# Edits to a minibinder against a Helicobacter N-acetyltransferase

The target is UDP-4-amino-4,6-dideoxy-N-acetyl-beta-L-altrosamine N-acetyltransferase from Helicobacter.

Target sequence: MIEFKNFVDLNAVERVLVFAWRNHLHIAPLMKTQTIPLKEHLKFIESLKQDKSKRYFLVIDGDEVLGVVCFVDIKLGISCEFGIYQNPDLRGFGAKLMEAMLQYASEVLKVKILHACAFNHNKKAIALYTKFGFCLTKKDTTMSYFLLEISANTCDTNCKNTESQTAIPNNSAGGGGI

Starting binder, the first baseline: MSLKEKLFKIIDEMAEFLAQYTSKESVEEFVKNYKKKVEKNPEEGKKELLKYIKFYGKHMPGFHRKKAEEFIEEIEKL

Predicted structure:
Amino acid sequence: MIEFKNFVDLNAVERVLVFAWRNHLHIAPLMKTQTIPLKEHLKFIESLKQDKSKRYFLVIDGDEVLGVVCFVDIKLGISCEFGIYQNPDLRGFGAKLMEAMLQYASEVLKVKILHACAFNHNKKAIALYTKFGFCLTKKDTTMSYFLLEISANTCDTNCKNTESQTAIPNNSAGGGGI
Amino acid sequence: MSLKEKLFKIIDEMAEFLAQYTSKESVEEFVKNYKKKVEKNPEEGKKELLKYIKFYGKHMPGFHRKKAEEFIEEIEKL
Repeated sequence: MIEFKNFVDLNAVERVLVFAWRNHLHIAPLMKTQTIPLKEHLKFIESLKQDKSKRYFLVIDGDEVLGVVCFVDIKLGISCEFGIYQNPDLRGFGAKLMEAMLQYASEVLKVKILHACAFNHNKKAIALYTKFGFCLTKKDTTMSYFLLEISANTCDTNCKNTESQTAIPNNSAGGGGI
Repeated sequence: MSLKEKLFKIIDEMAEFLAQYTSKESVEEFVKNYKKKVEKNPEEGKKELLKYIKFYGKHMPGFHRKKAEEFIEEIEKL
């Protein structure tokens, strides 16, 4: 059974775990801020207690701690952006994290539109989002941006149009802070 | 020393380690929680502490995993 444990409710060992993962060699380079000092990480978790636009979860499936699922820019019933990262000691759980994320987004947040972004060099995330029907909506020199309409369960092929559309820069994309 | 007293000492050692990587408040909650369990029933408190550290310790990277294994060994000797 999948359990979502909110970062604000983590105990001491779990807090150490997510901090160590956040600065892990294979995770930190995928974050906009790269490594994070302990003091800033603690401030971030404290801020989640009062920030209704963000939810961060440790995801547990029975005997396995699968990774992290987060939601930012939450507009209940409307839209949010999500992020995931897998426990660095595991392989092949990306799809399970995506399924758990989608279930939470649709059933708890009740959103109709999901946004994501990934660094252009993050081929695993891009492939995973594409597999789940996300469509590329924008790409700049650093980032690719994706959208999924949940009620449709698939992204229309028109969402993967070529670069012929004029891109409007979106410099604030990405989940900062985590 | 009694089992309770030995477990209290290990919990305090774990707290010193954890405090380097998380908030003072979360460490104090850890200490309070497990000392309460050990006070109520030392054998059950030992089992619960060990189960908890083994579950999360196996997912810790590098150095943190080594420390978890060291604490597990200390507890298992009791």

All structures and binding outcomes here are computed predictions, not measurements.

## Mutant 1

With tyrosine in place of the binder's Phe55, the mutant is predicted to associate about as readily as the baseline. Both rings, on helix 3, pack against the target's Asp63 and Val65. The added hydroxyl hydrogen-bonds to the backbone of target Gly62, without evident benefit. Phe55 stays.

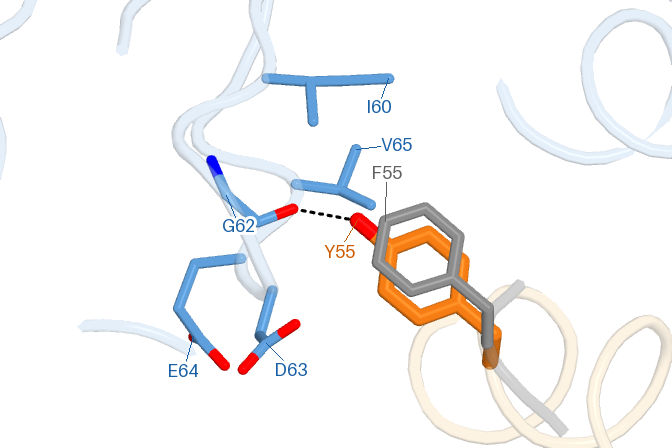
Tyrosine (orange) in place of binder Phe55 (gray), with target Ile60 and Gly62 to Val65 (blue). These views use one predicted model apiece and draw its polar contacts as dashes; only those that persist from model to model count as bonds in the text.

## Mutant 2

Given alanine in place of Ile53, the binder is modelled to bind worse. This helix 3 isoleucine only grazes target Val13, and alanine makes no stable contact. The larger side chain may support neighbouring residues, since binder Leu18 and Tyr21 also lose packing. Ile53 stays.

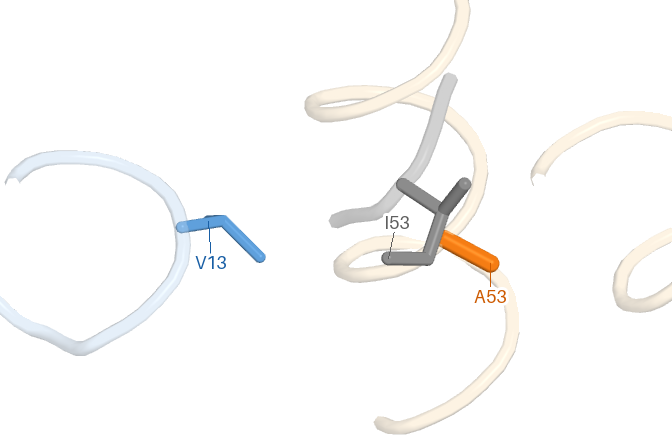
Alanine in place of binder Ile53, with target Val13.

## Mutant 3

Arginine in place of the binder's Tyr56 is expected to weaken binding greatly. The tyrosine, on helix 3, lies against the target's Val13, Glu14, Leu17 and Val65 and hydrogen-bonds to Glu14. The mutant cannot be placed reliably, probably because a flexible, charged side chain suits this largely nonpolar patch poorly. Tyr56 stays.

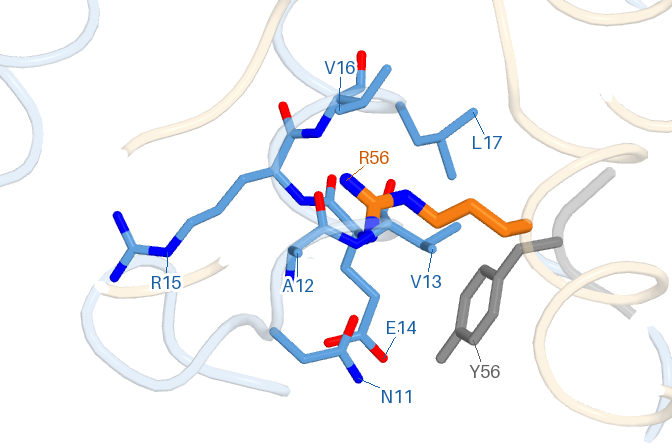
Arginine in place of binder Tyr56, laid onto the baseline's pose, with target Asn11 to Leu17.

## Mutant 4

With isoleucine in place of the binder's His64, the mutant is predicted to associate more readily than the baseline. This helix 4 position trades contact with target Ala20 for packing on target Val16. An aliphatic side chain likely matches valine better than polar histidine can. This mutant becomes the baseline.

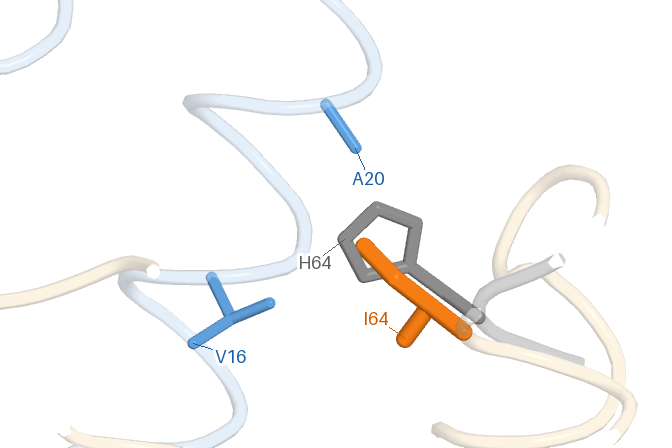
Isoleucine in place of binder His64, with target Val16 and Ala20.

## Mutant 5

Given phenylalanine in place of Leu18, the binder is modelled to bind worse. From helix 1, leucine touches target Val13, whereas the ring also reaches target Val16. The added contact does not explain the result, though a rigid ring may fit awkwardly here. Leu18 stays.

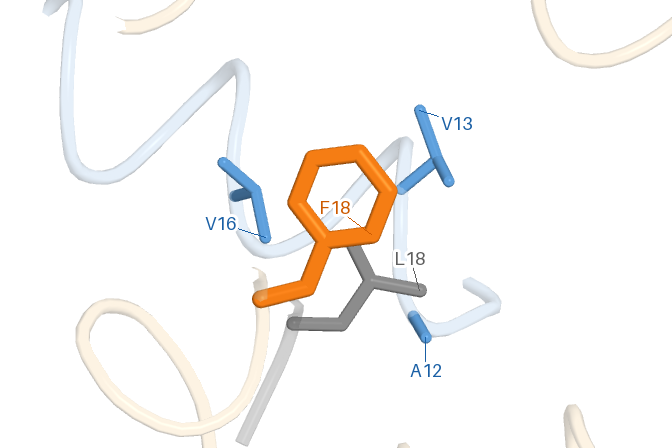
Phenylalanine in place of binder Leu18, with target Ala12, Val13 and Val16.

## Mutant 6

Methionine in place of the binder's Leu18 is expected to improve binding. It extends the packing from target Val13 to Ala12 and Val16, while binder Tyr21 and Phe30 gain contacts. An unbranched, flexible chain may follow this surface better than either leucine or phenylalanine. Met18 joins Ile64 in the baseline.

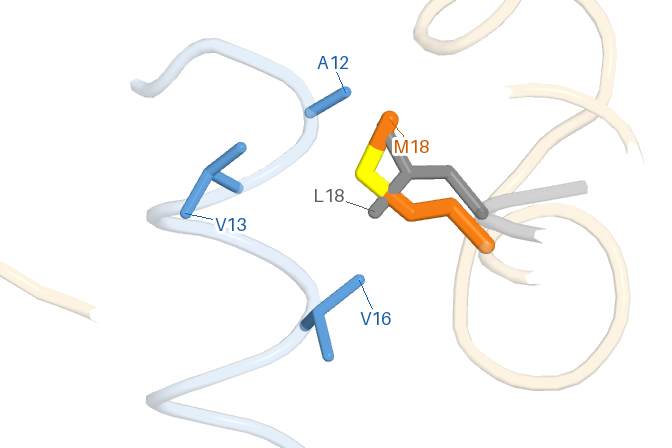
Methionine in place of binder Leu18, with target Ala12, Val13 and Val16.

## Mutant 7

With alanine in place of the binder's Arg65, the mutant is predicted to associate less readily than the baseline. The helix 4 arginine only brushes target Asp89, and alanine has no persistent contact. Lost charge attraction is a possible cause, but the contacts say little. Arg65 stays.

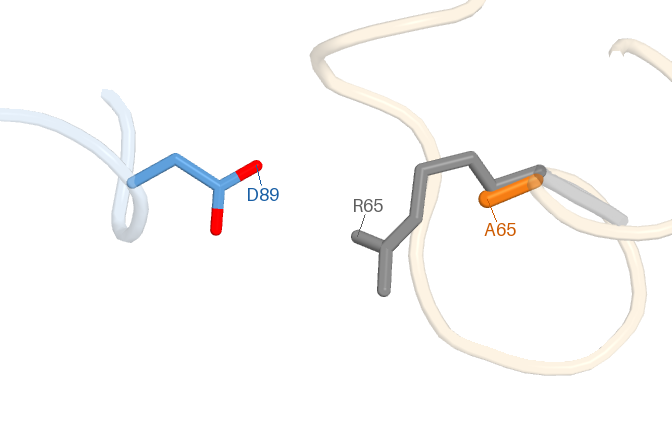
Alanine in place of binder Arg65, with target Asp89.

## Mutant 8

Given asparagine in place of His59, the binder is modelled to bind about the same. This helix 3 position still packs on target Val65, hydrogen-bonds to target Asn87 and bonds through its backbone to target Trp21. It also touches target Leu17. The amide apparently substitutes for histidine's polar ring, but His59 stays.

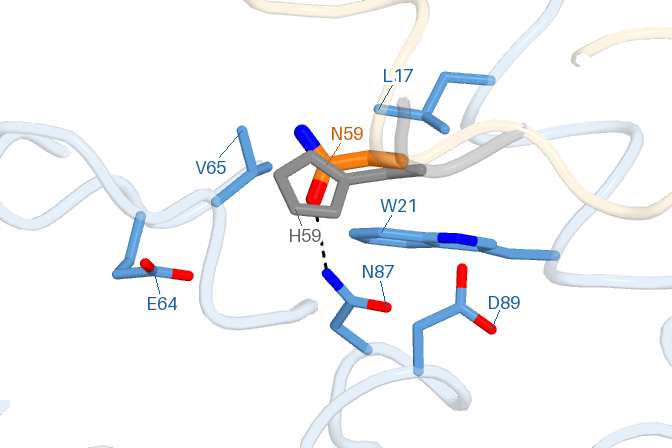
Asparagine in place of binder His59, with target Leu17, Trp21, Val65 and Asn87.

## Mutant 9

Tyrosine in place of the binder's Phe55, now alongside Met18 and Ile64, is expected to weaken binding greatly. The backbone bond to target Gly62 forms again. In this baseline, however, binder Phe55 and Tyr56 pack on target Ile60, and both positions lose that contact. This may explain why a previously neutral edit is now costly. Phe55 stays.

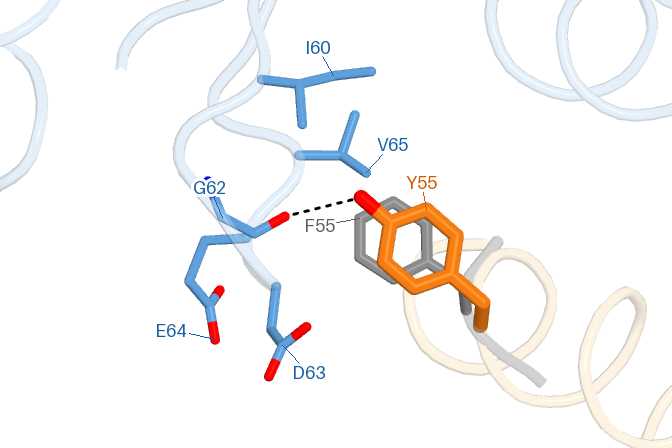
Tyrosine in place of binder Phe55, with target Ile60 and Gly62 to Val65.

## Mutant 10

With valine in place of the binder's Tyr21, the mutant is predicted to associate far less readily than the baseline. The tyrosine reaches from helix 1 to the target's Val16 and Phe19. Valine is probably too short to cover them, and no dependable binding arrangement emerges. Tyr21 stays.

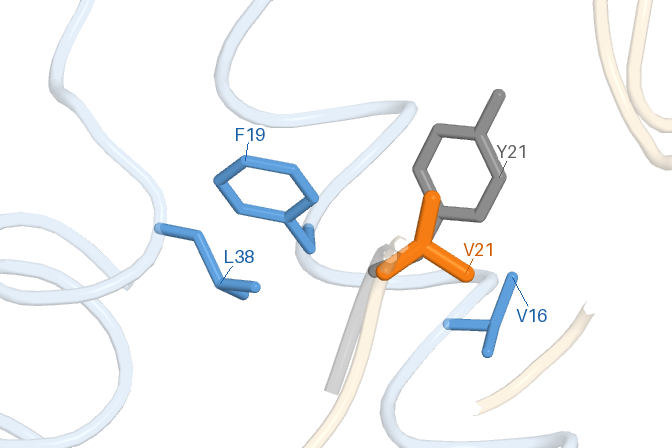
Valine in place of binder Tyr21, with target Val16, Phe19 and Leu38.

## Mutant 11

Given lysine in place of His59, the binder is modelled to bind far worse. Lysine packs on the target's Leu17 and Val65 and bonds to its Asp63 backbone, but the hydrogen bonds to target Trp21 and Asn87 disappear. Asparagine preserves those bonds and is tolerated, which suggests they matter. His59 stays.

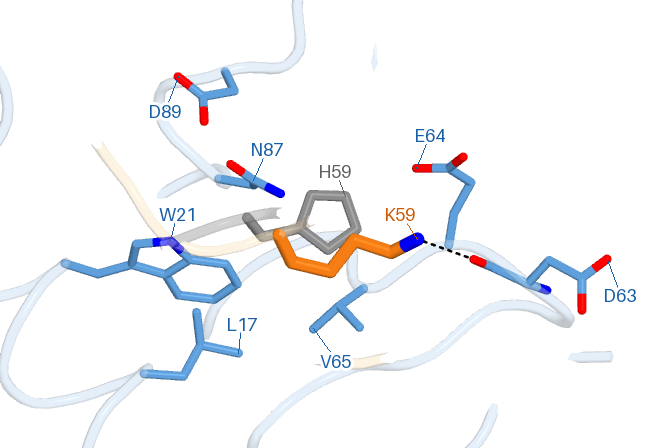
Lysine in place of binder His59, with target Trp21, Asp63, Val65 and Asn87.

## Mutant 12

Tyrosine in place of the binder's Val27 is expected to weaken binding greatly. Both side chains, on helix 2, merely skim target Ala12, though neighbouring binder Ser26 loses its contact there. The bulky ring may disturb how the helix sits. Val27 stays.

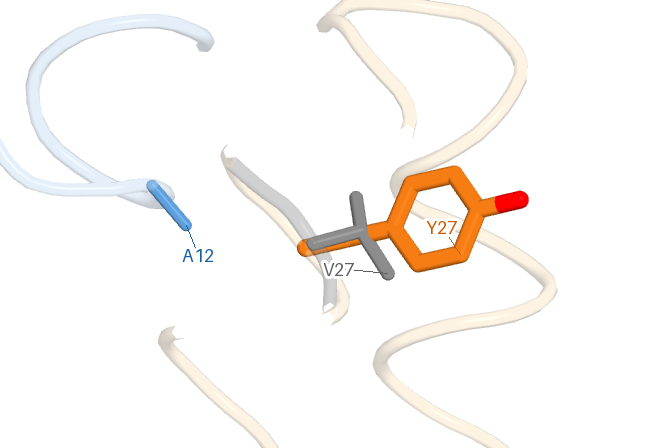
Tyrosine in place of binder Val27, with target Ala12.

## Mutant 13

With methionine in place of the binder's Val27, the mutant is predicted to associate far less readily than the baseline. Its position on the target is uncertain. Valine's faint contact with target Ala12 explains little, but both larger replacements fare badly, suggesting limited room. Val27 stays.

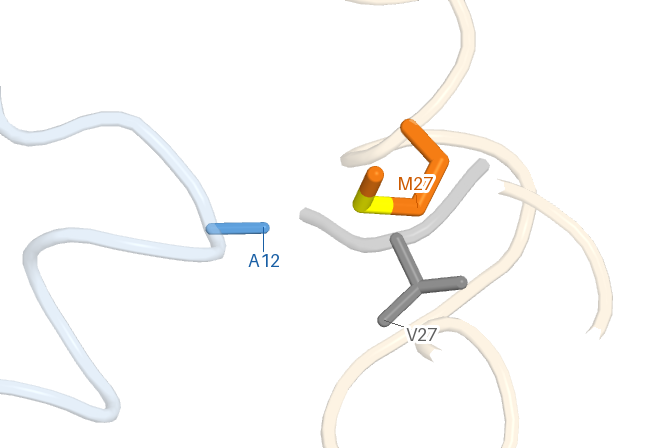
Methionine in place of binder Val27, with target Ala12.

## Mutant 14

Given valine in place of Pro61, the binder is modelled to bind worse. This loop proline rests on the target's Ala20 and His24, while valine keeps only His24. Proline's ring may also hold the loop in a useful shape. Pro61 stays.

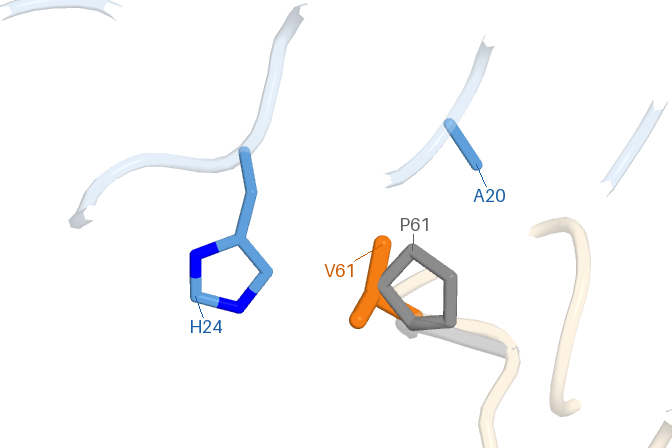
Valine in place of binder Pro61, with target Ala20 and His24.

## Mutant 15

Isoleucine in place of the binder's Phe55 is expected to weaken binding. It retains target Asp63 but loses target Ile60 and Val65, and binder Tyr56 also leaves Ile60. The shorter, branched side chain seemingly cannot span this patch, and new hydrogen bonds elsewhere do not compensate. Phe55 stays.

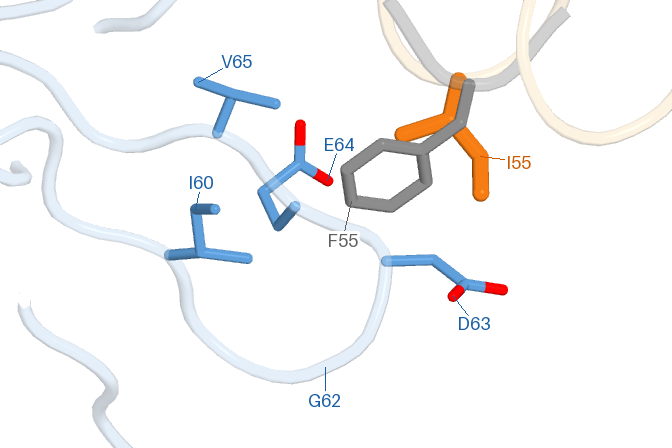
Isoleucine in place of binder Phe55, with target Ile60, Asp63 and Val65.

## Mutant 16

With leucine in place of the binder's Tyr52, the mutant is predicted to associate more readily than the baseline. The helix 3 tyrosine contacts the target's Asn11, Val13 and Glu14, whereas leucine touches only Val13. A compact nonpolar side chain may fit that valine better, although the contacts alone do not explain the gain. Leu52 enters the baseline.

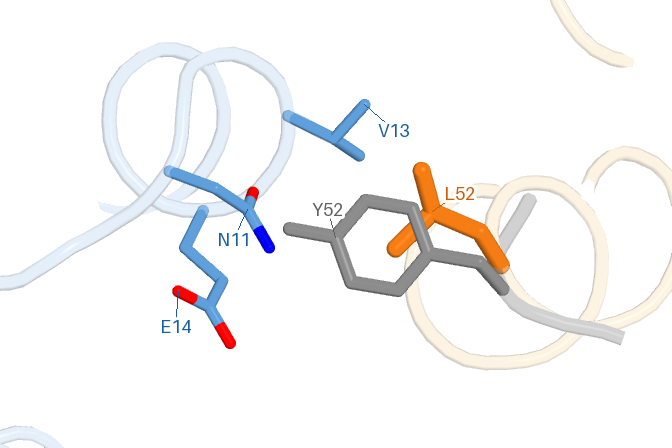
Leucine in place of binder Tyr52, with target Asn11, Val13 and Glu14.

## Mutant 17

Given valine in place of Phe30, the binder is modelled to bind worse. Both side chains pack on target Ala12 from helix 2, so the contacts offer no clear reason. The smaller residue may leave a gap within the binder. Phe30 stays.

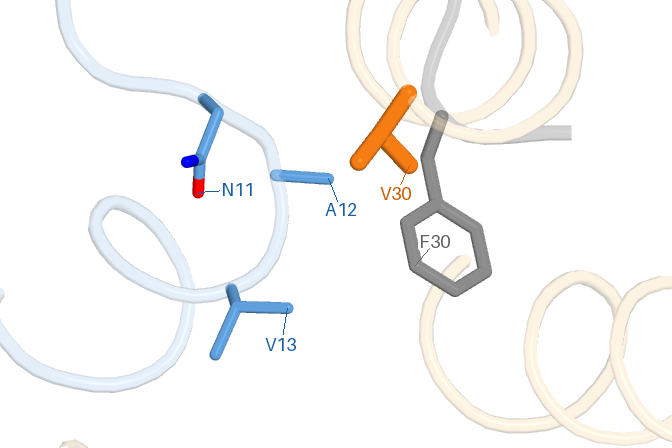
Valine in place of binder Phe30, with target Asn11, Ala12 and Val13.

## Final design and target preferences

Mutant 16, carrying Met18, Leu52 and Ile64, is the best design. Its interface is modelled with confidence, and it is predicted to bind far better than the starting binder.

Final sequence: MSLKEKLFKIIDEMAEFMAQYTSKESVEEFVKNYKKKVEKNPEEGKKELLKLIKFYGKHMPGFIRKKAEEFIEEIEKL

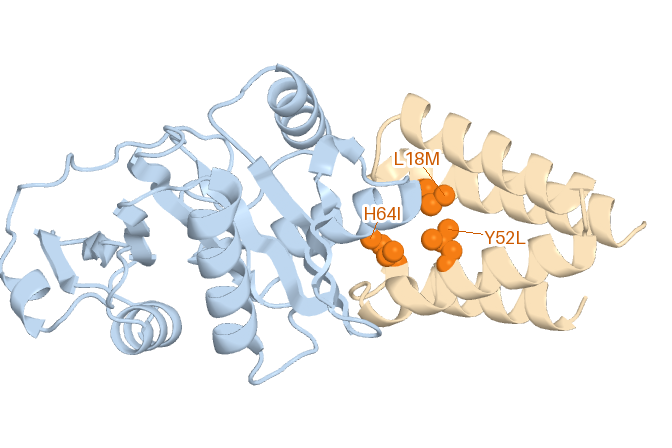
The final complex, with the target pale blue, the binder pale orange and the side chains changed from the start as orange spheres.

The predictions favor nonpolar coverage of the target helix bearing Ala12, Val13, Val16 and Leu17. On the binder, this means flexible methionine at 18 and aliphatic residues at 52 and 64, alongside the unedited Met60. Aromatic rings are preferred at binder positions 21, against target Val16 and Phe19, and 30, against target Ala12. Binder Phe55 and Tyr56 carry the interface onto the target's strand residues Ile60 and Val65, with Tyr56 also bonding to target Glu14.

At binder position 59, the predictions favor histidine or asparagine, which maintain the hydrogen bonds to target Trp21 and Asn87. They also favor keeping binder Pro61 against target Ala20 and His24, and retaining binder Val27, Ile53 and Arg65 despite their faint contacts.

The binder changes to avoid are arginine at 56, lysine at 59, added bulk at 27, phenylalanine at 18, valine at 21, 30 or 61, alanine at 53 or 65, and isoleucine or tyrosine at 55. Extra contacts alone do not ensure better predicted binding, and an edit tolerated in one baseline can be costly in another.